# Reading a minibinder's interface with a sulfur carrier protein

A phenylalanine on a beta strand, with leucines and acidic residues nearby, marks this site on the molybdopterin synthase sulfur carrier subunit from a Planctomycetaceae bacterium. Facing it is a helical minibinder of 74 residues.

Target sequence: MQVTVEYAAQIKSIAGVAREVIELDGPCPVADIARRVASARGEDLAEILLDENDQPRPSILVFRGEDQVRWDDTSTIVSDGDTITLLSPVSGG

Starting binder: SIEERAANFDIDDDQLPRIIRLIKKLLRQIYRRIEENRGDDELGRRLRREYRRLAAFLEILLVALEIRRRAAQQ

The two are predicted to dock like this:
């Protein structure tokens, strides 16, 4: 299963790319996307996306397709071919 | 300045139309939520306050990104 992750603003600067395609075993809650890209791209991205308990930070704006969703909503499932867009509302610091 | 804020948001020019569309759609949803939660109780007031804070940020961001998109089209 393939999902496109699009990074914007401060998240893009930290990730080092504007987008990537990730491979997953199957449909999953949107929070698993955060953990997957955090583990793949390094500590700086993990710090902006996840708290000290490896839970996604609620301050990150997340879109599944064109709809804003919440990281902590376990009923929000990501499927094959979805685009997940991550936007930090703060510009740095 | 709005131009300075636009420069602080690292968004590729090819991302601009999509990101602008996402922000516009979210703003419409936020304003709809504010209208739907017109109650004068504490929960209604808190929800509207939080939505207004997010909307204010998104309006500033949207203006900054629209300026960049128009410049990129010229």
């Amino acid at each position: 299963m393939q999902v496109t992750v699009e990074y914007a603003a401060q998240i893009k600067s930290i990730a080092g790319v504007a987008r990537e395609v990730i491979e997953l075993d199957g449909p999953c809650p949107v929070a698993d996307i955060a953990r997957r890209v955090a583990s793949a791209r390094g500590e700086d991205l993990a710090e902006i996306l996840l708290d000290e308990n490896d839970q996604p930070r609620p301050s990150i704006l997340v879109f599944r397709g064109e709809d804003q969703v919440r990281w902590d909503d376990t009923s929000t499932i990501v499927s094959d071919g979805d685009t997940i867009t991550l936007l930090s509302p703060v510009s740095g610091g | 300045s709005i131009e300075e804020r636009a420069a602080n948001f690292d968004i590729d020019d090819d991302q601009l139309p999509r990101i602008i569309r996402l922000i516009k759609k979210l703003l419409r949803q936020i304003y709809r939520r504010i209208e739907e939660n017109r109650g004068d109780d504490e929960l209604g007031r808190r929800l509207r306050r939080e939505y207004r804070r997010l909307a204010a940020f998104l309006e500033i961001l949207l203006v900054a990104l629209e300026i960049r998109r128009r410049a990129a089209q010229q």

All structures here are computer predictions, and every effect is calculated from the modelled interface rather than measured. Each mutant is made from, and compared with, the incumbent, the best binder so far. Mutations always refer to the binder.

## Polar contacts and the face of helix 2

What does p.Asp10Leu/p.Gln15Phe/p.Phe57Trp do? In the binder's first loop, Asp10 forms a salt bridge with target Lys12 and hydrogen bonds with target Ala9 and Ser13. Gln15, in helix 2, bonds to target Tyr7's backbone, and Phe57, in helix 3, rests on target Pro89.

Result: The mutant ranks lower and cannot be placed reliably on the target. Lost polar bonds may be responsible, as may the bulkier tryptophan.

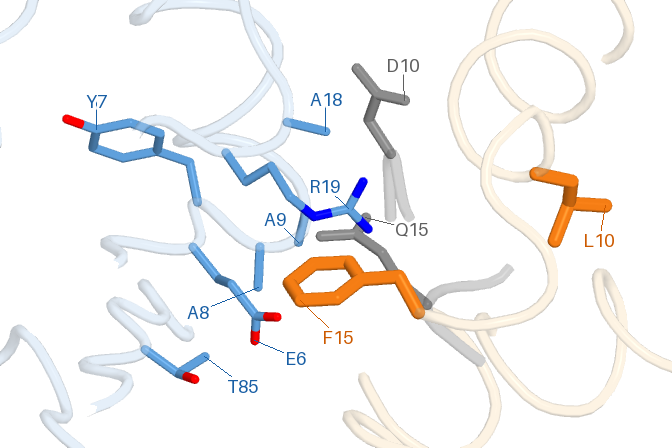
Mutations p.Gln15Phe/p.Asp10Leu near target Glu6, Tyr7 and Ala9, with old side chains gray, new ones orange and target residues blue. Throughout, dashed lines are the polar contacts of just the one model drawn; the discussion ignores those that don't recur across predictions.

How does p.Lys25Ser fare, replacing a helix 2 lysine that pairs with target Asp67?

Result: The rank hardly moves. Serine makes no lasting contact, which suggests that this salt bridge is dispensable.

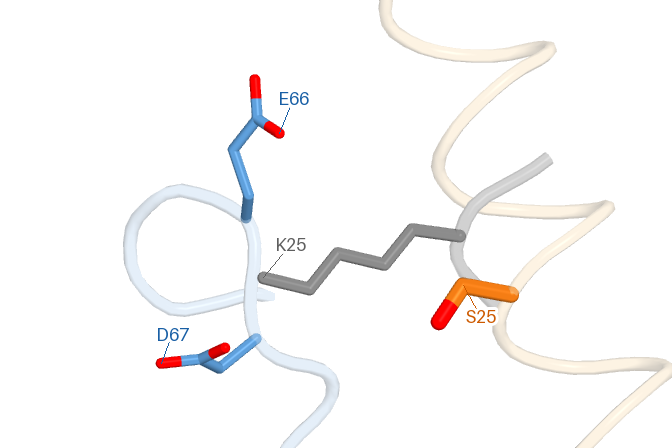
Mutation p.Lys25Ser beside target Glu66 and Asp67.

What follows from p.Phe9Ile/p.Leu22Met/p.Val63Ala? Loop residue Phe9 touches target Ser91, Leu22 in helix 2 lies against target Phe63, Glu66 and Thr85, and Val63 in helix 3 has no regular partner.

Result: The predicted effect is neutral. Binder Ile9 meets target Ala9, and Met22 keeps the leucine's partners, as suits a similarly sized nonpolar side chain.

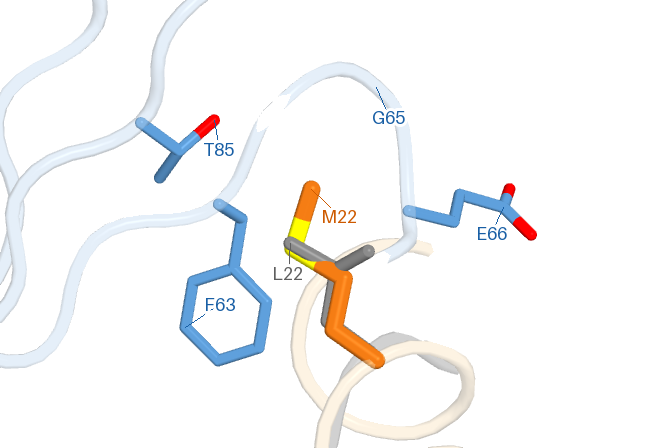
Mutation p.Leu22Met among target Phe63, Glu66 and Thr85.

What if p.Lys25Arg offers target Asp67 a different positive partner?

Result: The mutant is about level with the incumbent. Arginine keeps the salt bridge and adds packing and a backbone hydrogen bond at target Glu66, apparently to little benefit.

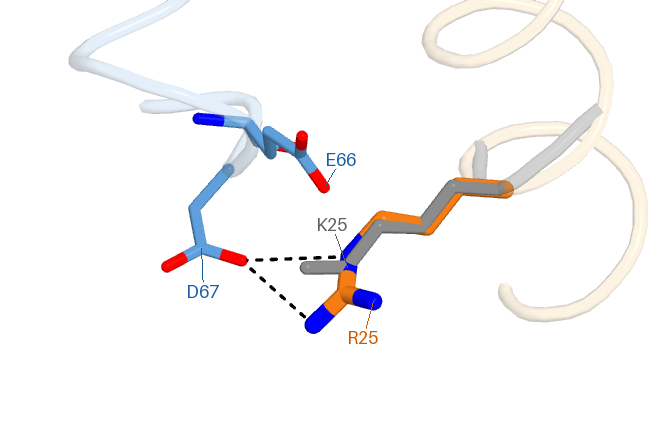
Mutation p.Lys25Arg beside target Glu66 and Asp67.

Does p.Leu22Ile matter, changing the branching of the side chain over target Phe63, Glu66 and Thr85?

Result: It makes little difference. Isoleucine lets go of target Thr85 while binder Phe57 reaches target Leu87, possibly an even trade.

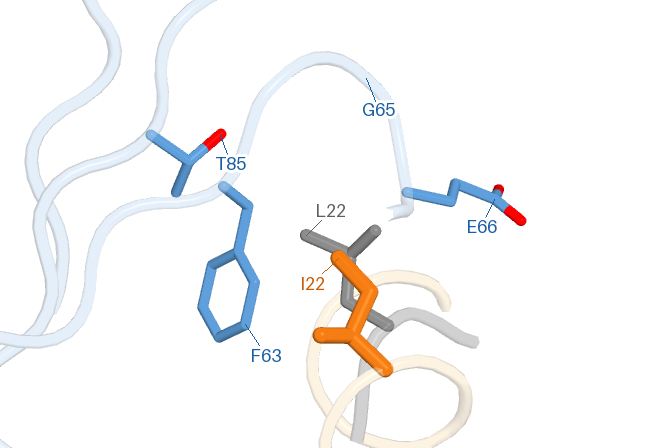
Mutation p.Leu22Ile among target Phe63, Glu66 and Thr85.

What about p.Ile23Met, at a helix 2 position with no consistent target contact?

Result: The mutant ranks higher and becomes the incumbent. Methionine reaches target Leu61 and Leu87, and binder Ile19, Leu54 and Phe57 gain contacts with target Ala8, Pro89 and Leu87, respectively. The longer, flexible side chain probably spans a gap to the nonpolar strand surface.

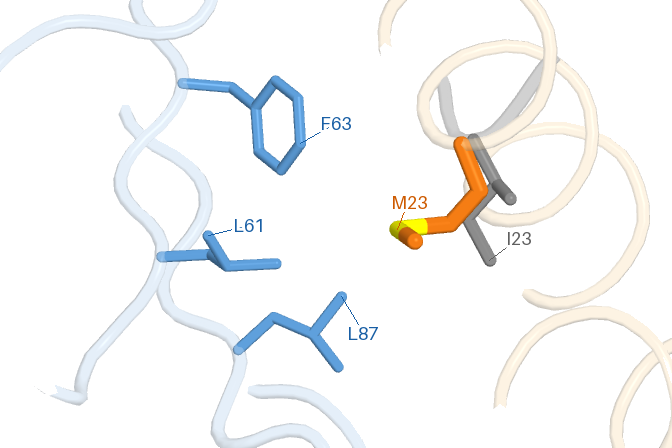
Mutation p.Ile23Met with target Leu61, Phe63 and Leu87.

## The first loop and the surface around target Phe63

What happens when p.Asp12Ala removes a loop charge paired with target Lys12?

Result: The rank is essentially unchanged. Alanine only grazes target Lys12 and Ala18. Binder Asp10 also pairs with that lysine, perhaps making Asp12 redundant.

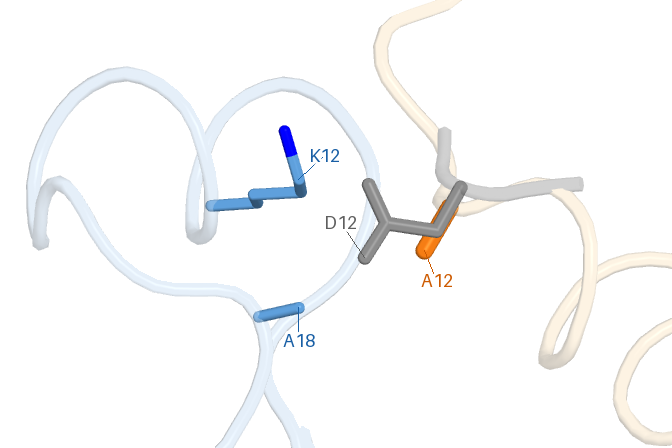
Mutation p.Asp12Ala near target Lys12 and Ala18.

How does p.Ile11Tyr/p.Leu22His/p.Phe57Ala compare? Loop residue Ile11 brushes target Lys12, Leu22 covers target Phe63, Glu66 and Thr85, and Phe57 lies on target Leu87 and Pro89.

Result: The predicted effect is strongly negative, and no dependable binding arrangement emerges. Losing the phenyl ring and putting polar histidine on a nonpolar surface are plausible causes, although the tyrosine may contribute.

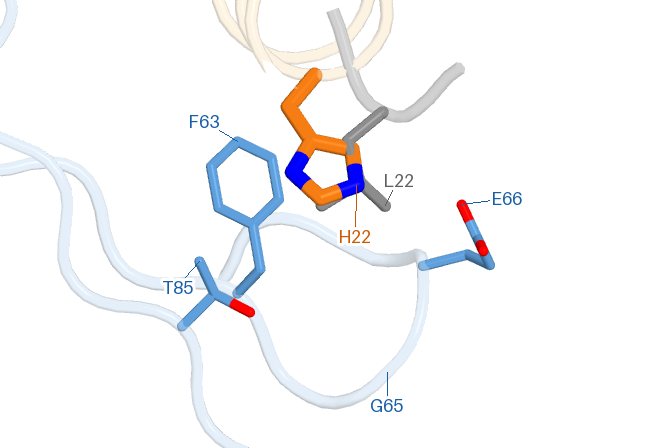
Mutation p.Leu22His with target Phe63, Glu66 and Thr85.

What does p.Asp12Phe do, exchanging the salt bridge to target Lys12 for an aromatic ring?

Result: The mutant roughly ties with the incumbent. The ring finds no stable partner, again suggesting that this position needs no charge.

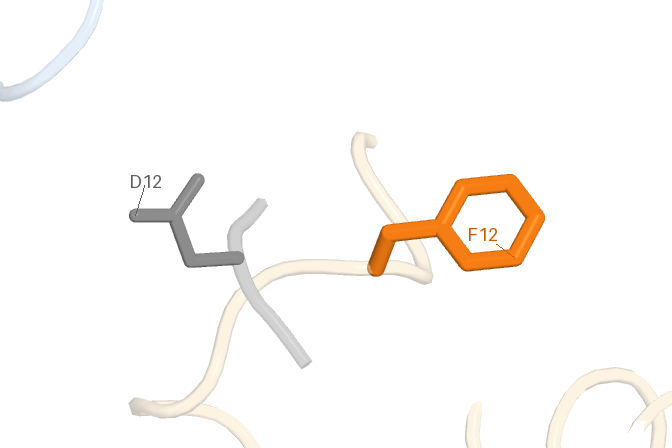
Mutation p.Asp12Phe, with the old binder laid onto the new pose and no target residue close enough to draw.

Where does p.Asp12Ala/p.Leu22Ala/p.Tyr31Ala land? Asp12 pairs with target Lys12, Leu22 contacts target Phe63, Glu66 and Thr85, and Tyr31 in helix 2 has no persistent target contact.

Result: It ranks higher, and all three mutations are carried forward. Binder Ala22 still touches target Phe63 and Glu66, Ile19 moves from target Ala8 to Thr85, and binder Arg18 and Arg21 settle against target Glu66. Binder Met23 loses target Leu61. A smaller residue 22 may let the helix reseat, but only p.Asp12Ala has been tested alone, with neutral effect.

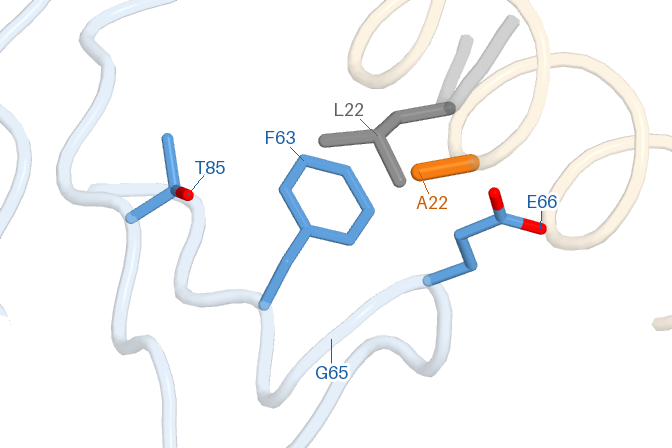
Mutation p.Leu22Ala among target Phe63, Glu66 and Thr85.

What does p.Phe9Ile do alone, now that the loop's phenylalanine rests on target Ala9?

Result: The predicted effect is strongly positive, giving a new incumbent. Isoleucine holds no steady contact, while binder Asp10 gains packing with target Ala9, and binder Leu26 with target Leu61. The loop may sit more comfortably, but these contacts scarcely explain so large a gain. The same mutation appeared earlier in a neutral combination, so context probably matters.

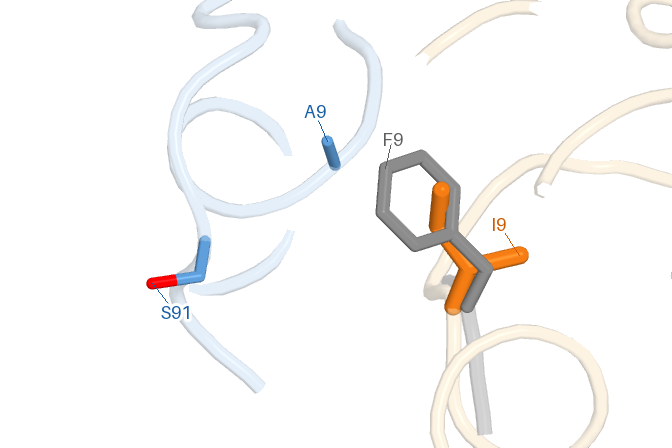
Mutation p.Phe9Ile near target Ala9 and Ser91.

## The target's strands and their surroundings

What comes of p.Ile19Tyr, where helix 2 meets target Thr85?

Result: The mutant ranks far lower. Tyrosine contacts target Ala8, Phe63 and Leu87, and the binder shifts. Its Asp10 loses packing with target Lys12 and the bond to Ser13, and its Asp14 loses a salt bridge to target Arg19. The ring probably needs more room than the incumbent's pose allows.

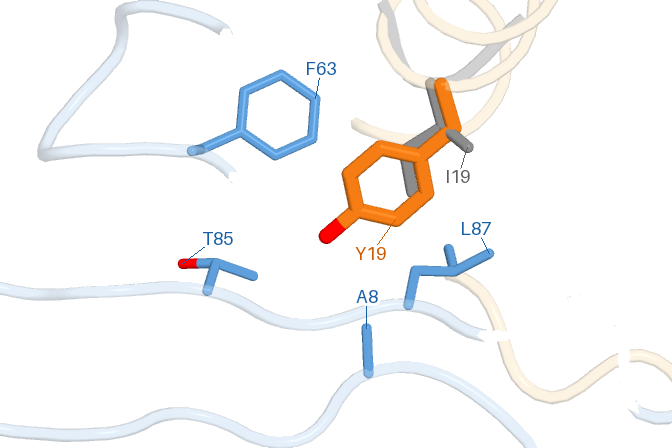
Mutation p.Ile19Tyr with target Ala8, Phe63, Thr85 and Leu87, the old binder laid onto the new pose.

How does p.Leu26His fare, where helix 2 leans on target Leu61 and Gln68?

Result: There is no appreciable change in rank. Histidine keeps only the contact with target Gln68, whose polar character may help accommodate it.

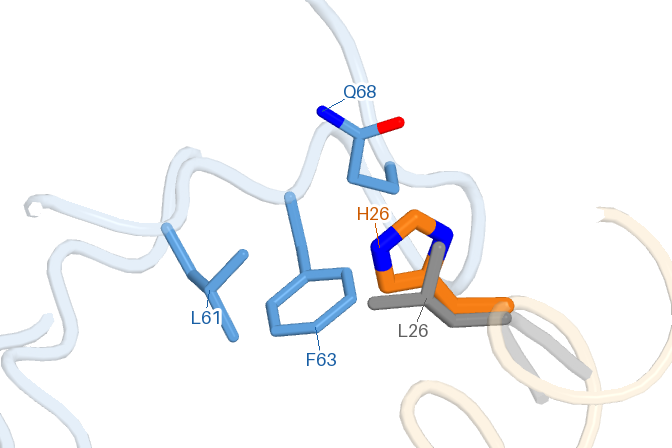
Mutation p.Leu26His near target Leu61, Phe63 and Gln68.

What about p.Gln15Tyr/p.Ile19Gln/p.Phe57Tyr? Gln15 now touches target Glu6 and bonds to target Ala18's backbone, Ile19 meets target Thr85, and Phe57 covers target Leu87 and Pro89.

Result: This mutant ranks far lower, and its placement is uncertain. Polar groups at two nonpolar contacts may be costly to bury, though no mutation can be singled out.

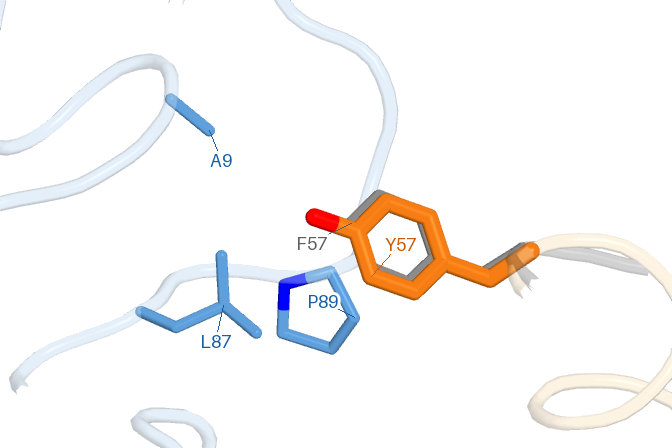
Mutation p.Phe57Tyr near target Ala9, Leu87 and Pro89, the mutant laid onto the earlier design's pose.

Does p.Asn8Ser matter, at a helix 1 position without a regular target partner?

Result: The predicted effect is neutral, probably because serine does not engage the target either.

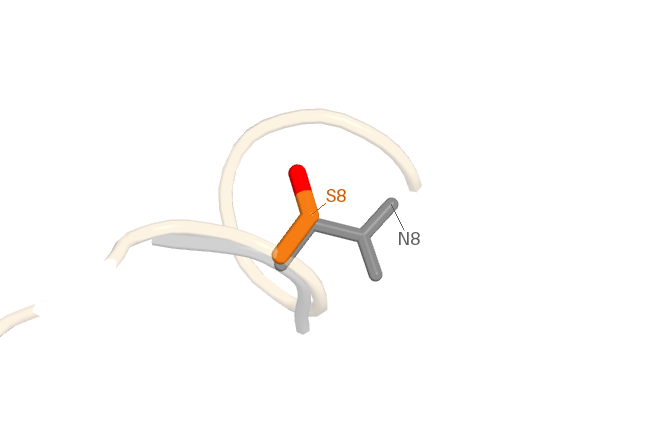
Mutation p.Asn8Ser, with no target residue close enough to draw.

What follows from p.Ala12Gln/p.Gln15Ser/p.Arg18Ser? Ala12 skims target Lys12 and Ala18, and Gln15 contacts target Glu6 and Ala18. In helix 2, Arg18 forms a salt bridge with target Glu6, bonds to Thr85 and lies against Glu66.

Result: The predicted effect is negative. Binder Gln12 touches target Ala18 and binder Ser15 bonds to target Glu6 and Arg19, but Ser18 hardly reaches target Glu66. Losing arginine's reach and charge between two glutamates is a likely cause, though it is not isolated.

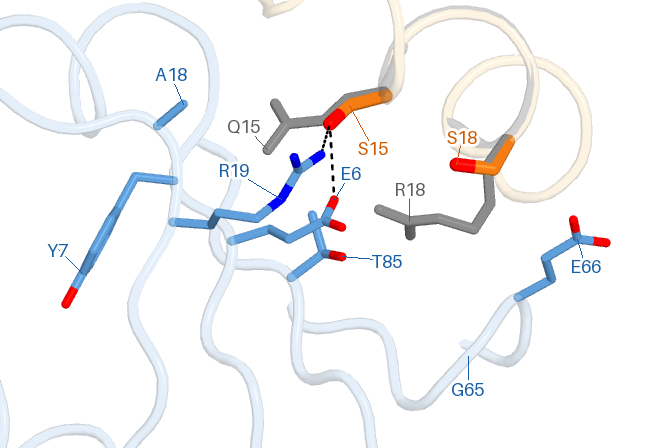
Mutations p.Gln15Ser/p.Arg18Ser with target Glu6, Ala18, Arg19, Glu66 and Thr85.

How does p.Ile19Val/p.Leu26Gln/p.Phe57Leu compare? Ile19 sits on target Thr85, Leu26 on target Leu61 and Gln68, and Phe57 on target Leu87 and Pro89.

Result: It ranks far lower and docks differently. Binder Val19 meets target Leu87, Leu57 meets target Pro89 and Val90, and Gln26 bonds to target Gln68 and the backbone of Pro58 and Ile60. Those hydrogen bonds apparently cannot offset the disturbed nonpolar fit.

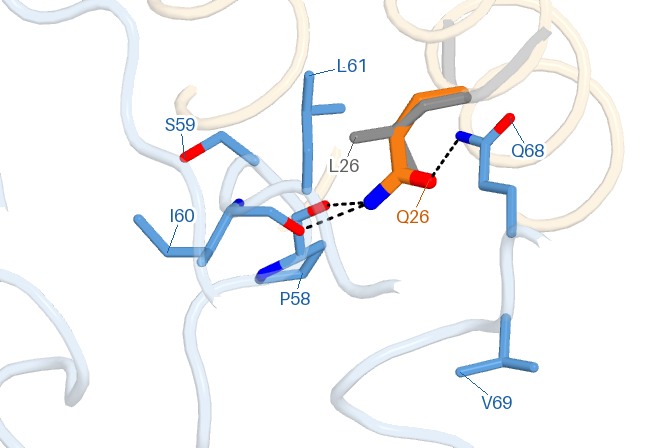
Mutation p.Leu26Gln with target Pro58, Ile60, Leu61 and Gln68, the old binder laid onto the new pose.

## The whole interface

The best design carries p.Phe9Ile/p.Asp12Ala/p.Leu22Ala/p.Ile23Met/p.Tyr31Ala. It ranks far higher than the start, and its interface is predicted with confidence.

Final binder: SIEERAANIDIADDQLPRIIRAMKKLLRQIARRIEENRGDDELGRRLRREYRRLAAFLEILLVALEIRRRAAQQ

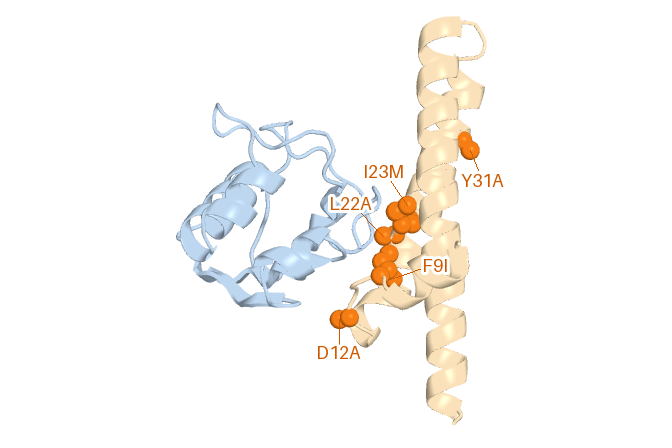
The final complex, with the target pale blue, the binder pale orange and side chains that differ from the start as orange spheres.

The predictions favor a nonpolar center with well-matched side chain sizes: binder Ile19 on target Thr85, and flexible Met23 on target Phe63, its partner in the final model. Alanine suffices at binder position 22. Alongside, binder Leu54 and Phe57 cover target Pro89, with the ring also reaching target Leu87. In this setting, isoleucine is preferred to phenylalanine at binder position 9.

Around that center, the favored design matches charges: binder Asp10 with target Lys12, Asp14 with target Arg19, Arg18 with target Glu6, and Arg21 with target Glu66. Binder Gln15 adds a hydrogen bond to the target's backbone, while binder positions 8, 12, 25 and 26 tolerate the single mutations tried.

The clearest thing to avoid is a bulky tyrosine at binder position 19. On the weaker evidence of combined mutations, the predictions also favor keeping binder Asp10, Gln15, Arg18 and Phe57, and keeping positions 19 and 22 nonpolar.